Our target was a putative transcriptional regulatory protein from Mycobacterium tuberculosis.

Target sequence: MTTWSAAMRQLREIGGEEAVRTFARRRIDAILADVAPADGPDDAALEAAAERIATALSKAGYVATTTRVGGPIHGVQICQHHCPVSHVAEEFPELCETEQQAMAEVLGTHVQRLATIVNGDCACTTHVPLSPAPSPRPPATSTEGASR

Starting minibinder, 72 residues: SDLSDDALMRFLRRLGSDSFKSFFRYLIRDRGFSKRDVIEFLEQIFRQNNGGVPVTDRDVDRFRRFLERALR

Predicted complex (target, then binder):
């Protein structure tokens, strides 16, 4: 048990879940305070902002990187390979939840946490969906060509 | 199989979060992805998180049903 855990429990006793969430949100806001938001919804802007987020997280003690991933909902993933508050985040999931919310605000798009260190994964992974690539599938009207 | 049930249950608990449901609604309603795209994404996430455990047809049906509930 850490001094962090004891303090967070006291905060919850005094001000409930709202106080914990406010603290968690202020913490991540301070970490990301100097991160310029995405300059648009295009892939280059989102990827650049994700890199800035990863840099800010690394300054705060995470080991964060970005990687591009393929698939039907291809995107860029922000990967946090170390979490300096992981043992506190086990008991107080607000810490991880507010991280995701703050990232979404910087990126100006919806993002989704896919993996967390507290659930036993090797890294915390947040998916930032990019614009659909030109589909290797036929367009929605392809059945016209097949049915004839 | 019984061996994959525990991994599937952990995965389904993650899919039951309001965050995942909101994300899937966003992808389909706001970004125009198909249900098939989202199901394939779920298969990708499942394999990524569970050491490449194969996704069965029954798992796909469970993912489809979960997605249908999320879209209601």
């Amino acid at each position: 048990m850490t001094t962090w855990s004891a303090a967070m429990r006291q905060l919850r006793e005094i001000g409930g879940e709202e106080a914990v969430r406010t603290f968690a949100r202020r913490r991540i806001d301070a970490i990301l305070a100097d991160v310029a938001p995405a300059d648009g919804p295009d892939d280059a802007a989102l990827e650049a902002a994700a890199e800035r987020i990863a840099t800010a997280l690394s300054k705060a003690g995470y080991v964060a990187t970005t990687t591009r991933v393929g698939g039907p909902i291809h995107g860029v993933q922000i990967c946090q390979h170390h979490c300096p508050v992981s043992h506190v985040a086990e008991e107080f999931p607000e810490l991880c939840e507010t991280e995701q919310q703050a990232m979404a605000e910087v990126l100006g798009t919806h993002v989704q946490r896919l993996a967390t260190i507290v659930n036993g994964d090797c890294a915390c992974t947040t998916h930032v969906p990019l614009s659909p690539a030109p589909s290797p599938r036929p367009p929605a009207t392809s059945t016209e060509g097949a049915s004839r | 199989s019984d061996l994959s049930d525990d991994a599937l249950m952990r995965f389904l608990r993650r899919l039951g979060s309001d965050s995942f449901k909101s994300f899937f609604r966003y992808l389909i309603r706001d970004r125009g992805f198909s249900k098939r795209d989202v199901i394939e994404f779920l298969e990708q996430i499942f394999r990524q998180n569970n050491g490449g455990v194969p996704v069965t047809d029954r798992d796909v049906d469970r993912f489809r049903r979960f997605l249908e509930r999320a879209l209601r």

The site combined strand residues, including Gln112, Leu114, His127 and Pro129, with loop residues such as Pro72, Ile73 and His110. The binder lay across it mainly with its second and third helices, while its first helix reached the target's Leu114 and Asp121.

Every structure and binding effect here came from computing and assessing models of the interface, and none was measured. Each variant was compared with the baseline, the best design up to that point.

## Variant 1

R14M, F20T, S34Q and F41S together sharply reduced predicted binding. The complex could not be modelled reliably, so we have only the old contacts to go on. The binder's Arg14 had formed a salt bridge with target Asp121, its Phe20 had covered Gln112 and Leu114, and its Phe41 had rested against Ile73 and His127. Position 34 lay outside the interface. Losing a charge pair and both rings probably removed too much support.

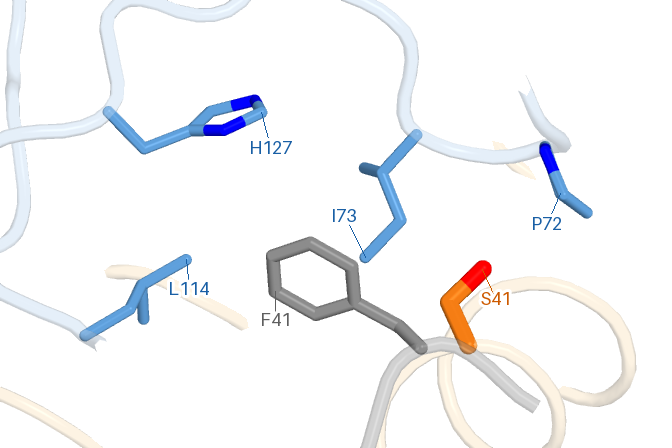
F41S near target Ile73 and His127, with the old side chain gray, the new one orange and target residues blue. Each close-up shows one of several predicted models, with close polar atoms joined by dashes; a bond that most other predictions lack is treated as absent in the text.

## Variant 2

With F23W, E40K and F41N, computed binding fell steeply, and no dependable structure emerged. The binder's Phe23, on helix 2, had nestled among target His110, Val111, Gln112 and Pro129, where tryptophan may be too bulky. Asparagine put a small polar group in place of the Phe41 ring, and lysine reversed the charge beside target Pro72.

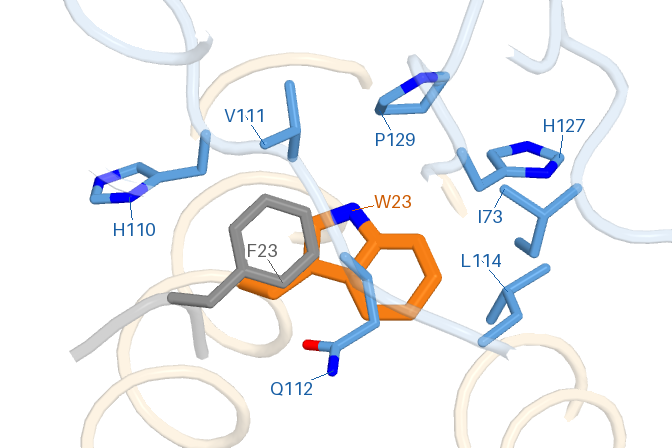
F23W with target His110, Val111, Gln112 and Pro129.

## Variant 3

R31G, F41M and N49Q were predicted to weaken binding greatly. Again the binder's placement was uncertain. Its Arg31 had hydrogen-bonded to the backbone of target Leu130, which a glycine with no side chain cannot reproduce. Methionine kept position 41 hydrophobic but lacked a flat ring. Asn49 had only grazed target Leu114 and Ala115.

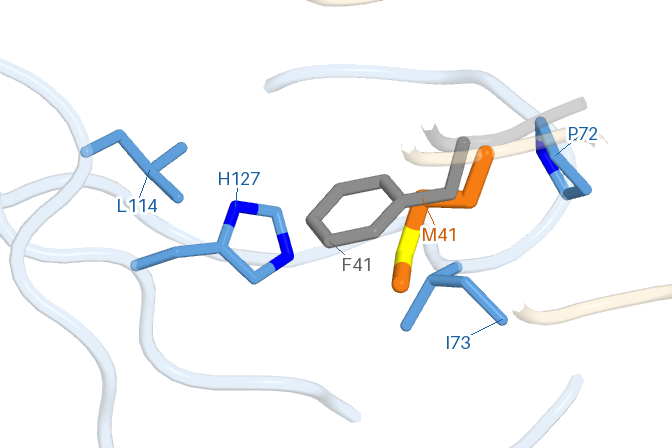
F41M, overlaid on the earlier pose, near target Ile73 and His127.

## Variant 4

Predicted binding was much reduced by R14L, F20E, R31M and I45L, with no trustworthy model of the complex. Both binder arginines gave way to side chains unable to donate hydrogen bonds. Glutamate brought a charge to where Phe20 had covered target Leu114, a plausible penalty, and the change at 45 reshaped another neighbor of that leucine.

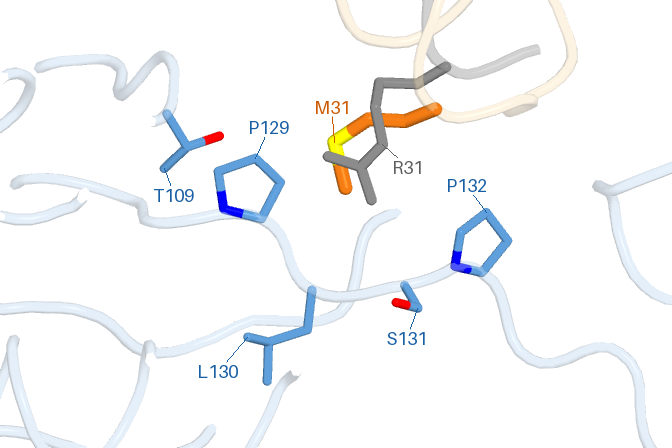
R31M beside target Pro129, Leu130 and Pro132.

## Variant 5

Y26W, F33H, K35I and D59M improved predicted binding, and all were carried into a new baseline. The binder's Tyr26 had hydrogen-bonded to target Thr109 and leaned on His110. Tryptophan gave up the bond but spanned His110 and Pro129, and prolines often pair well with aromatic faces. In the binder's loop, His33 kept target Ile73 but lost Pro132. Positions 35 and 59 made no lasting contact. The broader ring may have helped, though its effect was not isolated.

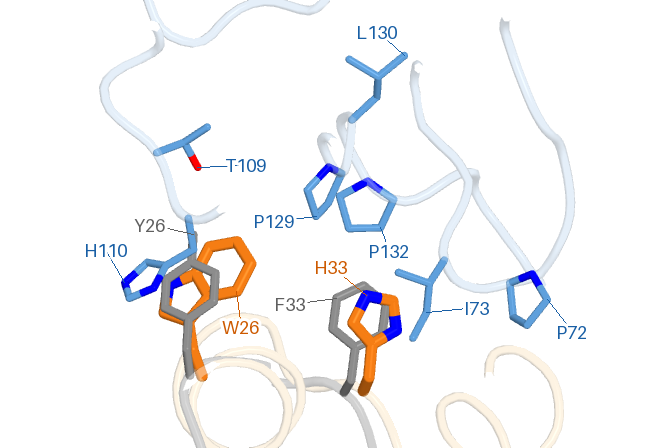
F33H and Y26W with target Ile73, Thr109, His110, Pro129 and Pro132.

## Variant 6

F23Y, V38L, Q44M and Q48Y were expected to hurt badly, and the binder found no convincing position. Tyrosine added a hydroxyl in the close surroundings of Phe23. On helix 3, the substitutions removed the amides through which Gln44 had bonded to the target's Gly70 backbone and Gln48 to its Gln77. Val38 had only brushed target Ile73.

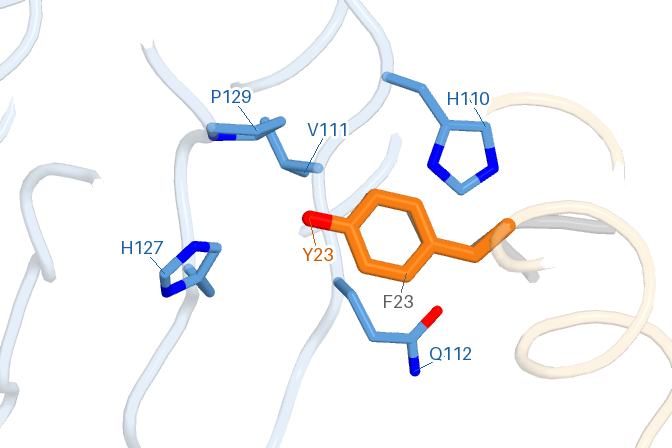
F23Y among target His110, Val111, Gln112 and Pro129.

## Variant 7

After W26Y, R36Q and N49Y, predicted binding was essentially unchanged, and the baseline stayed. The binder's Tyr26 regained target Thr109 and let go of Pro129. Tyr49 traded the baseline's hydrogen bond to the Leu114 backbone for one to Thr125, plus contact with Ala115. Binder Phe41 lost a contact with Leu114, and position 36 stayed clear of the target. Gains and losses may have cancelled, which cautions against crediting Trp26 alone for the earlier improvement.

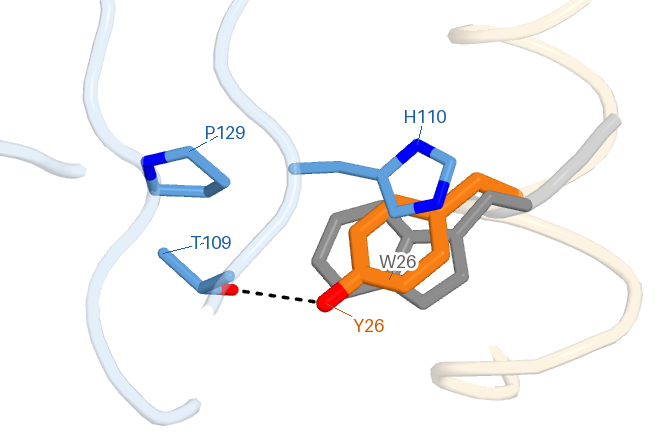
W26Y beside target Thr109, His110 and Pro129.

## Variant 8

Computed binding went down with S19D, F20L and E40R. The binder's Ser19 had hydrogen-bonded to target Gln100 and Gln112, whereas aspartate only skimmed Gln112. Leu20 still met Gln112 but no longer reached Leu114. Arg40 lay against target Pro72 just as glutamate had, so the loss more likely came from the changes on helix 2.

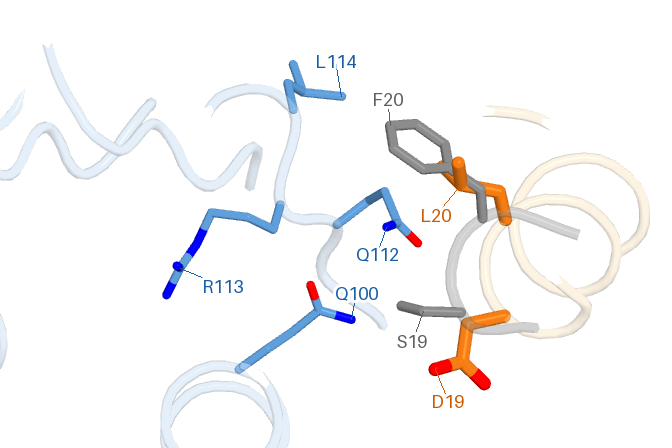
F20L and S19D with target Gln100, Gln112 and Leu114.

## Variant 9

L27I, D37N and N49Q left predicted binding about level and were not adopted. These were conservative substitutions. The binder's Ile27 kept target Ile73 and added Pro129, Asn37 stayed against Pro72, and Gln49 preserved the hydrogen bond to the Leu114 backbone. Similar chemistry seemed to do a similar job.

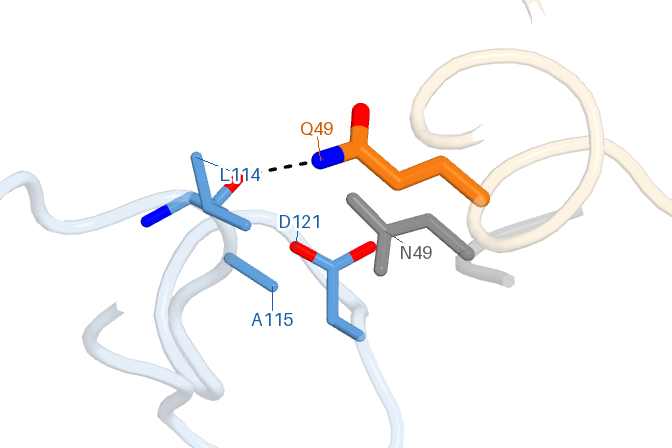
N49Q near target Leu114 and Ala115.

## Variant 10

L12M, Q48R and N49Q were predicted to strengthen binding, and this variant became the baseline. The binder's Arg48 bonded to target Gln77, as glutamine had, and Gln49 kept the bond to the Leu114 backbone. Met12, on helix 1, had no persistent contact. Longer side chains might reach their partners more comfortably, but the contacts do not explain the gain, and N49Q had already appeared in a neutral variant.

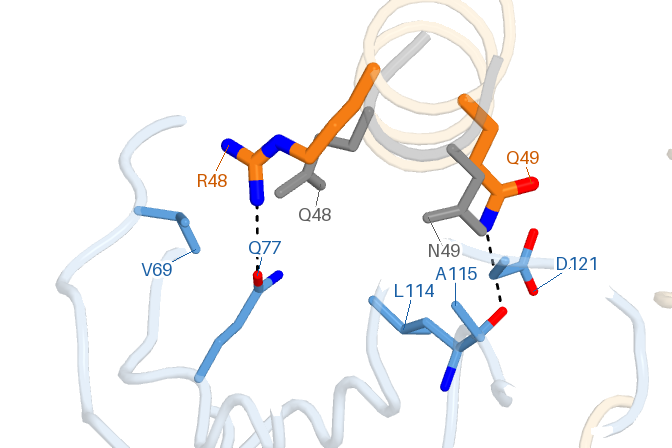
N49Q and Q48R with target Gln77, Leu114 and Ala115.

## Variant 11

F20R, L27M and R31L caused a large drop in predicted binding and left the complex poorly defined. Arginine placed a charge beside target Leu114, where the binder's Phe20 had offered a nonpolar face. Leucine could not replace Arg31's bond to the target's Leu130 backbone, and methionine altered the side chain resting on Ile73.

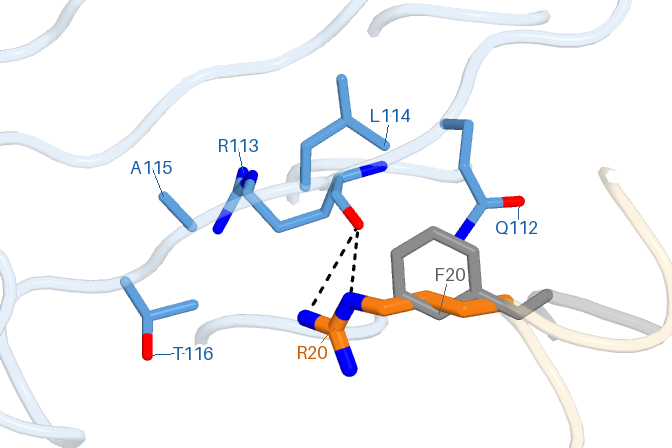
F20R near target Gln112 and Leu114.

## Variant 12

For F23W, R31N, D37F and R48Y, computed binding was far lower, with no reliable arrangement to inspect. The binder's position 23 was enlarged again, and asparagine at 31 was probably too short to reach target Leu130. Aromatic rings also replaced Asp37, beside target Pro72, and Arg48, the partner of Gln77.

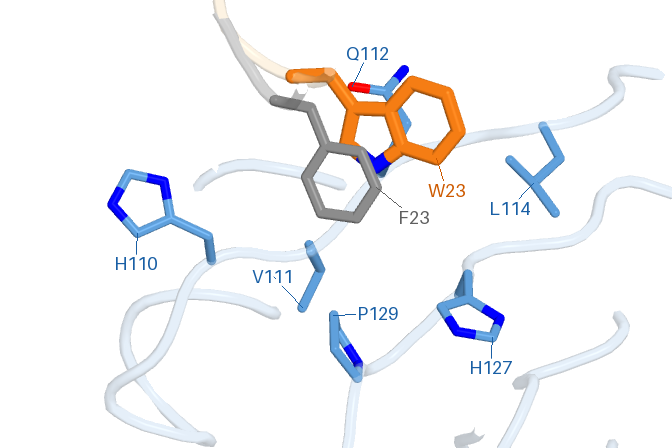
F23W, overlaid on the earlier pose, among target His110, Val111, Gln112 and Pro129.

## Variant 13

F20Q, F23R and L27M were expected to weaken binding severely. The model could not settle on a placement. Both phenylalanines on the binder's second helix became polar, which plausibly spoiled the nonpolar face presented to target Val111, Leu114 and Pro129. Methionine again replaced Leu27, next to target Ile73.

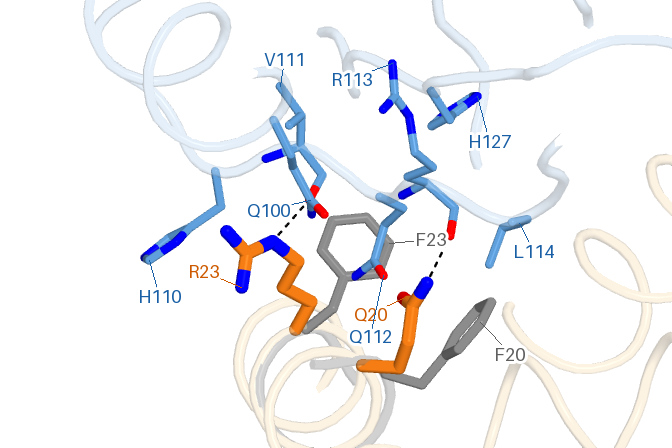
F23R and F20Q with target His110, Val111, Gln112 and Leu114.

## Variant 14

Predicted binding dropped heavily with W26Y, E40G and F41L. The binder's Phe41 had bridged target Ile73, Leu114 and His127, but leucine reached only Ile73. Gly40 nearly lost Pro72, and glycine also tends to destabilize helices. Tyr26 returned to target Thr109 and His110, while Leu27 picked up Pro129. Since W26Y had appeared in a neutral variant, the helix 3 substitutions were the likelier cause.

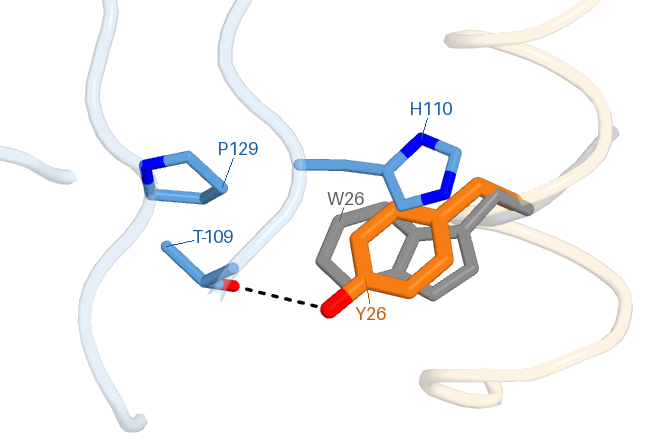
W26Y with target Thr109, His110 and Pro129.

## Variant 15

R14Y, F20A, I45Y and R48L greatly reduced predicted binding. The binder moved on the target. Its Tyr14 touched Leu114 but had no salt bridge to Asp121, and Ala20 hardly reached Gln112. Leu48 left target Gln77, and Gln49 lost its backbone bond. Tyr45 lay against target Leu114 and Thr125, and Leu27 gained Pro129, but the added packing apparently could not repay the losses.

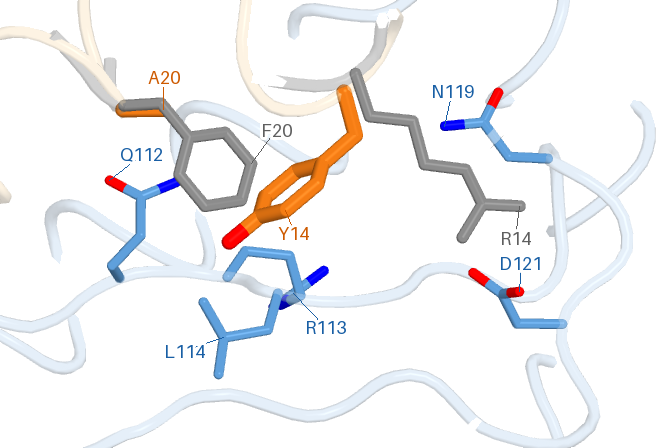
R14Y and F20A near target Gln112, Leu114 and Asp121.

## Variant 16

Computed binding went far down with F23Q, F41L and R48Y. The binder's Gln23 retained only target Gln112, Leu41 retained only Ile73, and Tyr48 lost Gln77. The binder settled differently, picking up contacts with target Asn119 and Arg113 while its Ser19 lost Gln100 and Gln112. This suggests that the replaced rings had helped hold its neighboring residues in position.

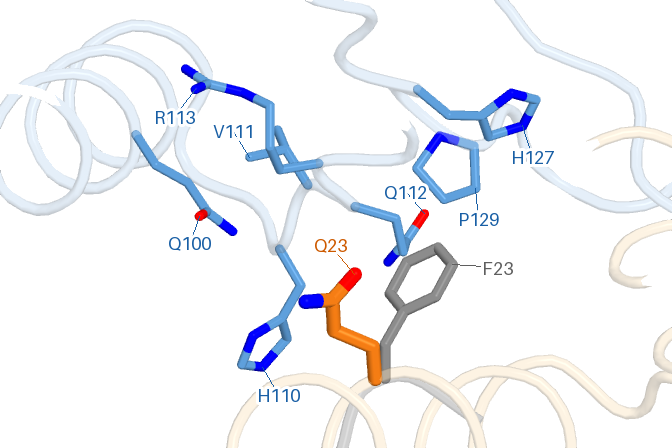
F23Q with target His110, Val111, Gln112 and Pro129.

## Variant 17

F20L, F23Y and D37E were predicted to hurt binding substantially. The binder's Leu20 kept target Gln112 and Leu114, and Glu37 kept Pro72, but Tyr23 lost Val111 and Pro129. As the binder shifted, its Trp26 came away from His110 and Pro129 and its Ser19 from Gln100, despite new helix 3 contacts with Ile73 and Ala115. One reading is that even an added hydroxyl was hard to accommodate at 23.

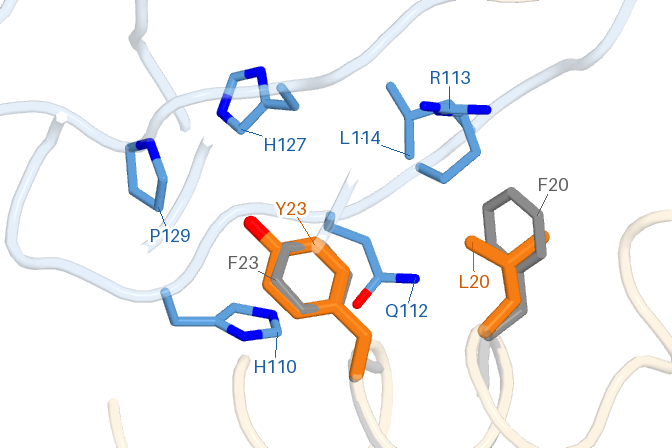
F23Y and F20L, with the old binder overlaid on the new pose, near target His110, Gln112, Leu114 and Pro129.

## The best design and its lessons

The best design was variant 10, carrying L12M, Y26W, F33H, K35I, Q48R, N49Q and D59M. Its predicted binding was far better than the starting design's, and its interface was modelled with confidence.

Final sequence: SDLSDDALMRFMRRLGSDSFKSFFRWLIRDRGHSIRDVIEFLEQIFRRQNGGVPVTDRMVDRFRRFLERALR

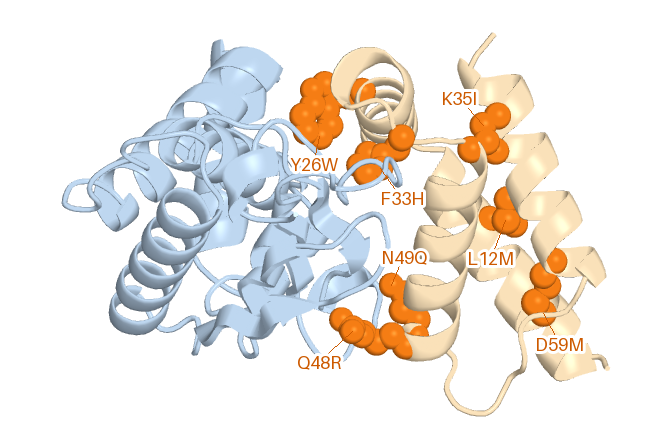
The final complex, with the target pale blue, the binder pale orange and the side chains that differ from the start as orange spheres.

So what did this target want? The predictions favored phenylalanine at binder positions 20, 23 and 41: the first over target Gln112 and Leu114, the second among His110, Val111, Gln112 and Pro129, and the third across Ile73, Leu114 and His127. Every variant replacing one of them lost predicted binding, although other substitutions always came along.

Around those rings, the models favored keeping well-placed polar partners: binder Arg14 for target Asp121, Ser19 for Gln100 and Gln112, Arg31 for the Leu130 backbone and Gln44 for the Gly70 backbone. The best design also used Arg48 for Gln77 and Gln49 for the Leu114 backbone. There appeared to be more freedom at binder positions 26, with tryptophan or tyrosine, 27, with leucine or isoleucine, and 49, with an amide or tyrosine.

The predictions argued against shrinking the central rings or making them polar, enlarging position 23, and trading the interface arginines for side chains that cannot reach or bond to their partners.